Substitutions in a nanobody against bacteriohemerythrin

Our target is bacteriohemerythrin from Coriobacteriia: MDDRFARDPALETGVEQVDSQHRRLFALASTLSTCSLDESCDEDTITDAIYSLTEYVTEHFADEEALMSQASYPGLGPHRSRHEQLTADTMRFVARFFNGERVAAEELSEFVAQWLTTHIERDDKVFAAWLREQQRP

Our starting nanobody, numbered sequentially along the chain, is: EVQLVESGGGLVQAGGSLGLSCSASGLTLRMAFNGWYRQAPGKQREFVARIISPTRIKYADTVKGRFTISRDNAKNTVYLQMNSLKPEDTAVYYCSSIDIFLNRYWGQGTLVTVSS

Every structure and outcome here comes from computation, and none has been measured in the laboratory.

We begin with A32I in the nanobody's CDR1, where alanine only grazes the target's F98. The substitution is predicted to impair binding greatly. Isoleucine does pack against F98, but the nanobody shifts: its M31 loses F98, and its F33 loses the target's V94 and F98, while new contacts form with the target's E55 and E59. The extra bulk probably displaces its neighbours. The starting design remains our reference, the design to beat.

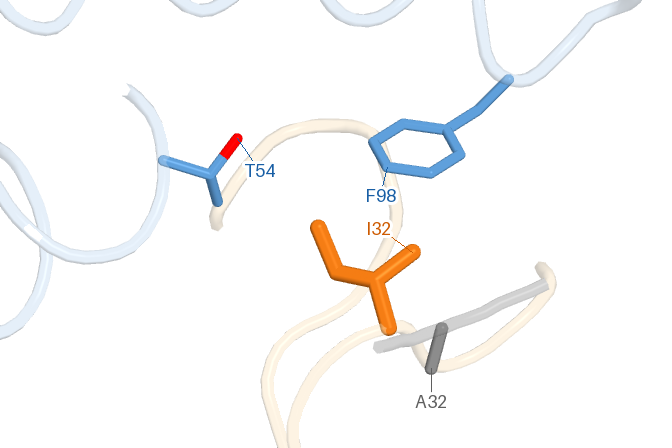
A32I beside target T54 and F98, with the old side chain gray, the new one orange and target residues blue. Each close-up shows one of several predicted models, with close polar atoms joined by dashes; the description keeps to bonds found in a majority of the models.

Next is F101L+L102N in CDR3. Both original residues touch the target's M91, and L102 also lies against its T54, V57 and T90. We get a large predicted loss, and the mutant cannot be placed reliably on the target. A polar amide may suit leucine's largely nonpolar surroundings poorly, although this pair alone cannot assign blame.

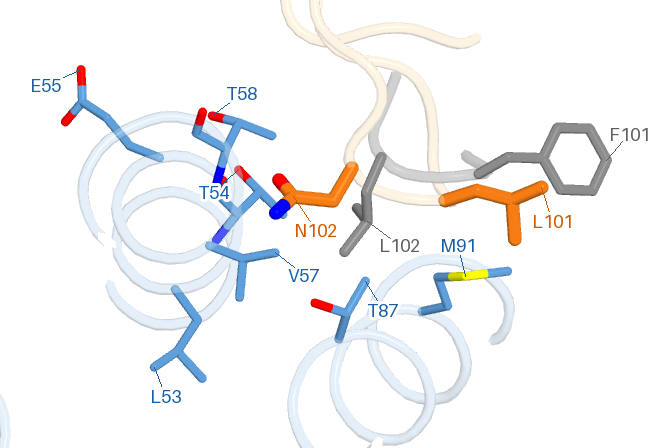
F101L+L102N laid onto the reference pose, near target T54, V57, T87 and M91.

Now consider F33L+R50Q. The nanobody's F33 contacts Y51, T54, V94, F97 and F98 on the target, and its R50, in CDR2, rests on that same Y51. This mutant is predicted to impair binding severely. No trustworthy complex emerges. Shrinking a broadly engaged ring could cost packing, but removing the arginine may matter too.

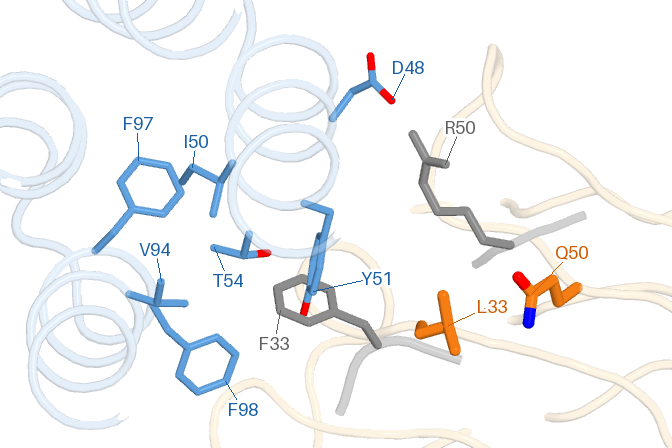
F33L+R50Q with target residues including D48, Y51, F97 and F98.

In M31R+D99S, we replace a CDR1 methionine that leans on the target's F98 and a CDR3 aspartate with no lasting target contact. The pair is predicted to improve binding and becomes the reference. R31 hydrogen bonds to the target's N99, while the nanobody's R56 loses its hydrogen bond to the target's T47. Arginine's reach and polar tip offer a plausible explanation, though the serine could also contribute.

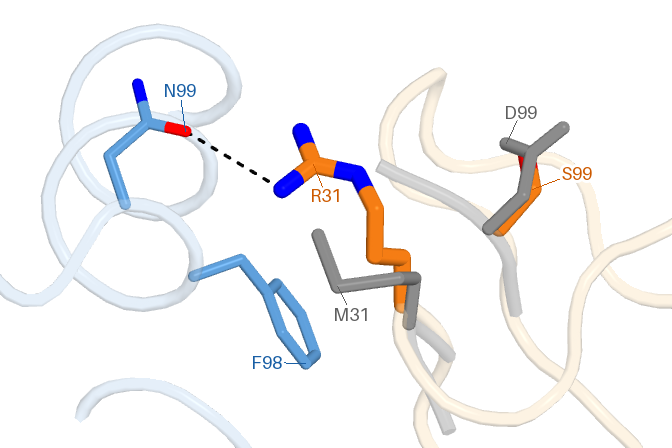
M31R+D99S with target F98 and N99.

From there, R31V+F101Y changes the residues that meet the target's N99 and M91, respectively. The result is a predicted loss. Valine trades the hydrogen bond for packing on the target's F98, and tyrosine stays on M91. Elsewhere, the nanobody's F33 and I52 gain packing, while its I100 leaves the target's V94. The missing hydrogen bond may be responsible, but we cannot exclude the tyrosine.

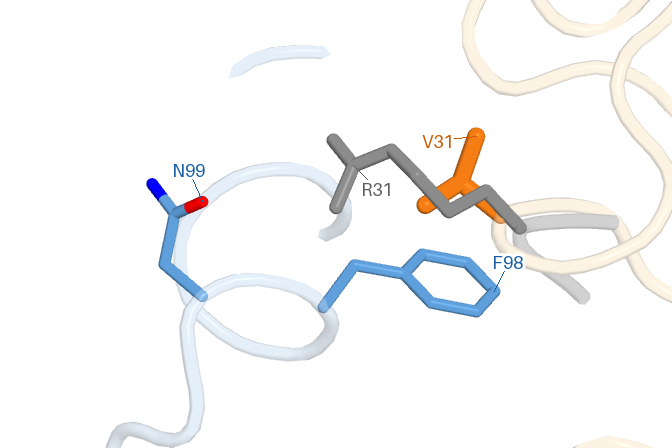
R31V beside target F98 and N99.

R31F+R50Y puts aromatic rings in place of two arginines. In this reference, R31 bonds to the target's N99, while R50 sits on its Y51 and forms a salt bridge with its D48. The predicted loss is large, leaving no dependable pose. Neither ring carries a positive charge, so lost polar interactions are a reasonable guess.

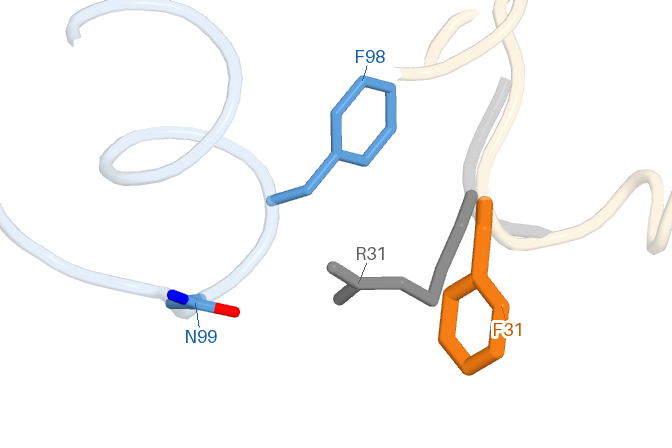
R31F overlaid on the reference pose, with target F98 and N99.

What about F101E, at the ring that touches the target's M91? Predicted binding is essentially unchanged, and we keep the reference. Glutamate still contacts M91, perhaps through its methylene groups, which suggests that an aromatic ring is unnecessary here.

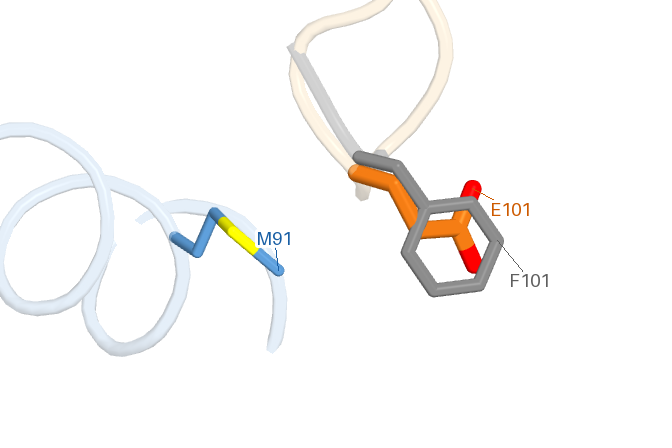
F101E next to target M91.

A32S takes us back to the alanine that brushes the target's F98. It brings neither a predicted gain nor a loss, so the reference stands. Serine makes the same faint contact. Unlike isoleucine, it is presumably small enough to leave its neighbours undisturbed.

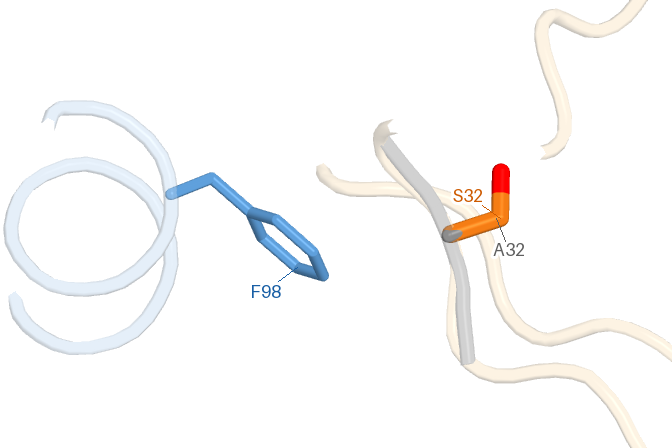
A32S next to target F98.

Now F101L comes alone, again changing a partner of the target's M91. Binding is predicted to hold level, and we retain phenylalanine. Leucine keeps the M91 contact, and the nanobody's R56 regains its hydrogen bond to the target's T47. This tolerance points to L102N as the likelier problem in the earlier pair, although the background has since changed.

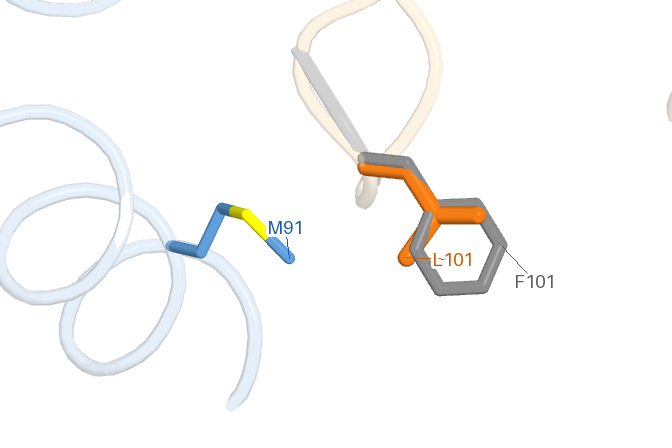
F101L next to target M91.

With I98T+R104H, we alter two CDR3 residues: I98 lies against the target's T54, and R104 forms salt bridges with its E55 and E59. These substitutions are predicted to impair binding sharply. The nanobody's placement becomes uncertain. Threonine offers less nonpolar surface, and histidine is shorter than arginine and mostly neutral, so either could be costly.

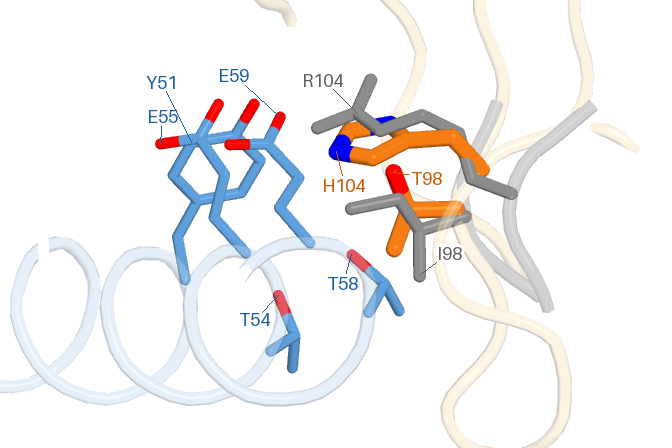
I98T+R104H laid onto the reference pose, near target T54, E55 and E59.

I52F+I98L changes two isoleucines. The first, in CDR2, touches the target's T47 and F97, and the second its T54. Predicted binding stays about where it was, and so does our reference. F52 adds the target's F98, and L98 extends to its Y51, E55 and T58. Meanwhile, the nanobody's R31 loses its bond to N99, its F33 swaps the target's T54 for I50, and its L102 leaves the target's T90. These changes may simply cancel.

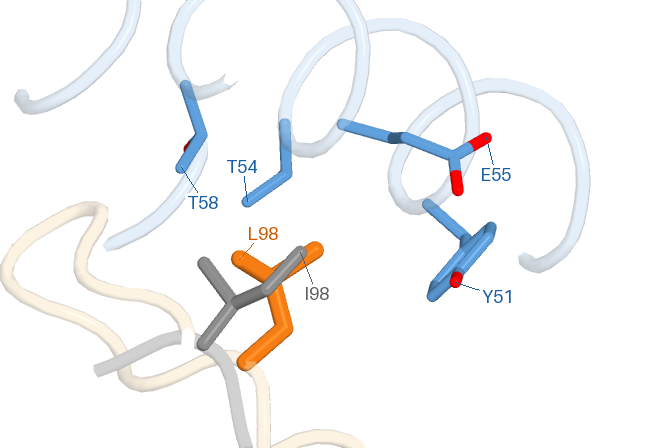
I98L among target Y51, T54, E55 and T58.

Take R31M+I98N, which restores methionine where arginine bonds to the target's N99 and replaces the isoleucine on its T54. Here we see a large predicted loss, with no credible binding arrangement. Because the starting design accommodates M31, suspicion falls on asparagine. Together with the threonine and leucine mutants, this suggests that nanobody position 98 prefers a hydrophobic side chain.

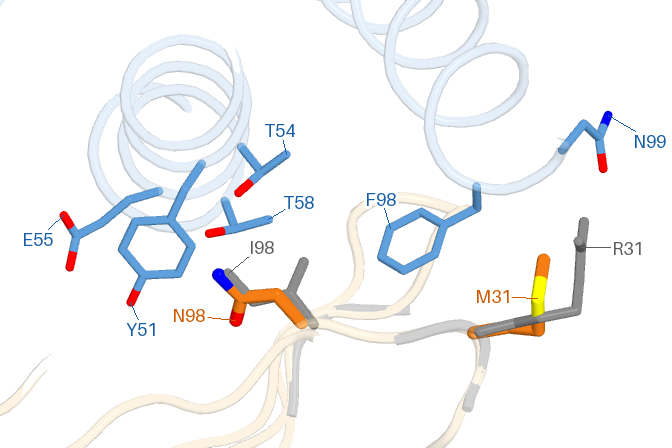
R31M+I98N with target residues including T54, E55, F98 and N99.

In R30A+A32S, both original CDR1 residues make only glancing contact with the target's F98. The mutant delivers a predicted gain, and we carry both substitutions into the reference. The new residues still just skim F98, so contacts do not explain the result. Since A32S alone makes no appreciable difference in the same background, R30A probably drives the gain, by itself or together with serine.

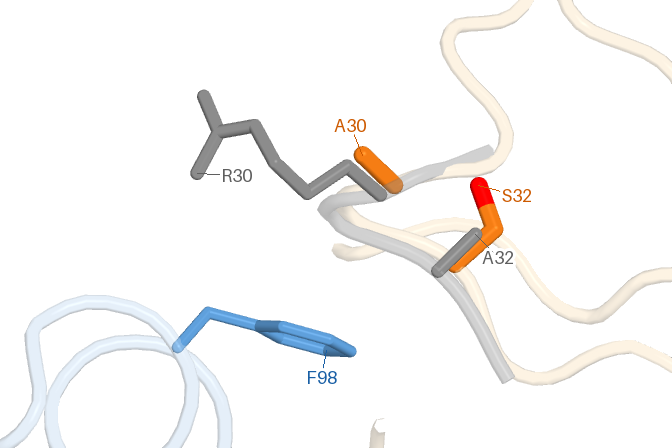
R30A+A32S beside target F98.

We turn to S32Q+R50S. Serine sits at the edge of the target's F98, while R50 now both packs against and hydrogen bonds to its Y51. A steep predicted loss follows, and no reliable pose is found. Glutamine may crowd a position suited to small residues, while serine probably lacks the reach to replace arginine.

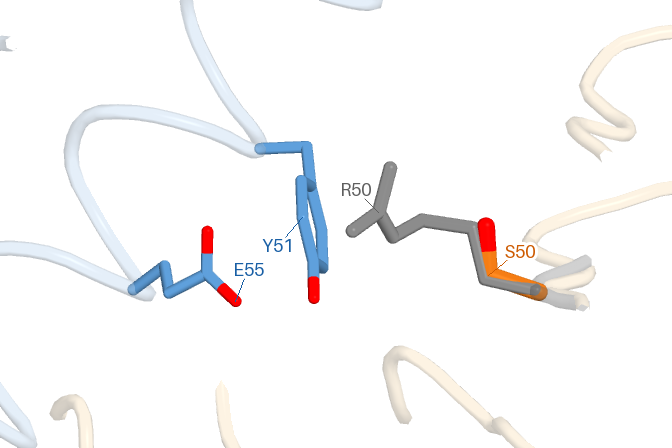
R50S overlaid on the reference pose, with target Y51 and E55.

I100E replaces a CDR3 isoleucine that contacts the target's V94 and F98. It is predicted to improve binding, giving us a new reference. Glutamate keeps F98, gives up V94 and forms no salt bridge with the target. The gain belongs to this substitution, but the contacts leave it unexplained. Perhaps the position is exposed enough for the charged tip to remain in water.

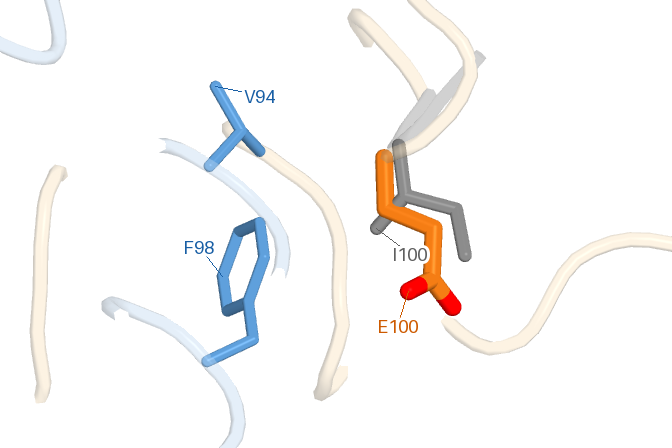
I100E with target V94 and F98.

Then comes S32V+R50S. S32 lightly touches the target's F98, while R50 packs and hydrogen bonds with its Y51 and forms a salt bridge with its E55. The pair is predicted to impair binding, so we set it aside. V32 hardly engages F98, and S50 scarcely reaches Y51. The nanobody's K58 also loses its salt bridge to the target's D48, and its E100 comes off F98. Losing arginine's interactions is the likely cause, though valine may share the blame.

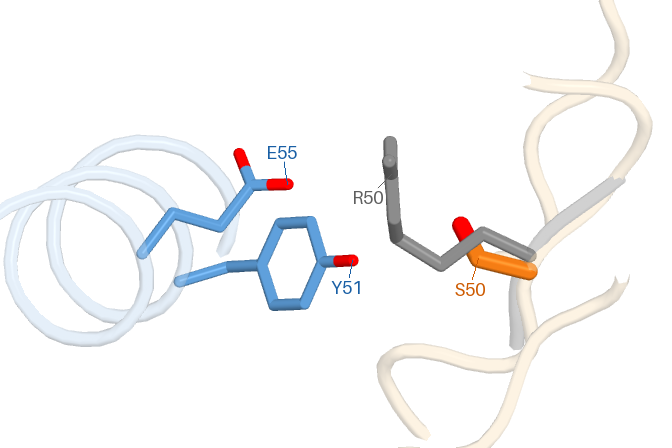
R50S beside target Y51 and E55.

The best design overall carries R30A+M31R+A32S+D99S+I100E, with a confidently modelled interface and a large predicted gain over the start: EVQLVESGGGLVQAGGSLGLSCSASGLTLARSFNGWYRQAPGKQREFVARIISPTRIKYADTVKGRFTISRDNAKNTVYLQMNSLKPEDTAVYYCSSISEFLNRYWGQGTLVTVSS

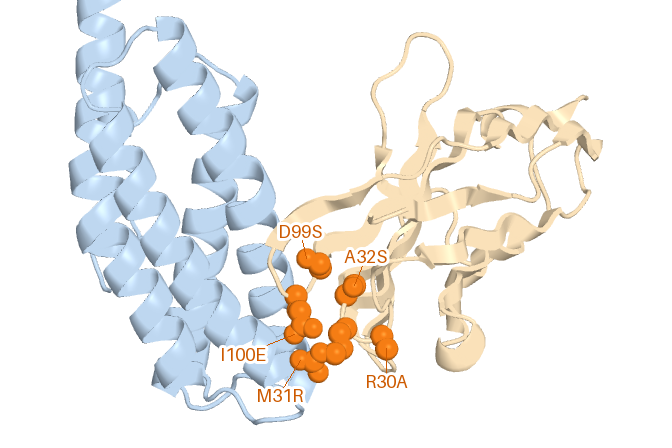
The final complex, with the target pale blue, the nanobody pale orange and side chains that differ from the start as orange spheres.

So what does this target want? The predictions favor hydrophobic packing across its helices, supported by positive charges facing its acidic residues. For packing, that means the nanobody's aromatic F33 against the target's Y51, T54, F97 and F98, and its L102 against the target's T54, V57, T87, T90 and M91. Nanobody positions 52 and 98 appear to suit nonpolar side chains, with some freedom of shape. For charge, the nanobody's R50 and R104 meet the target's E55, its R56 meets D44 and D48, and its K58 also pairs with D48.

Around the target's F98 and N99, the predictions favor a nanobody with arginine at 31, small residues at 30 and 32, and glutamate at 100. Its position 101 is permissive, accepting phenylalanine, leucine or glutamate. They argue against bulk at 32, polar replacements at 98 and 102, and giving up F33, R50 or R104. Apart from A32I, those warnings rest on paired substitutions, but every mutant that replaces R50 shows a predicted loss.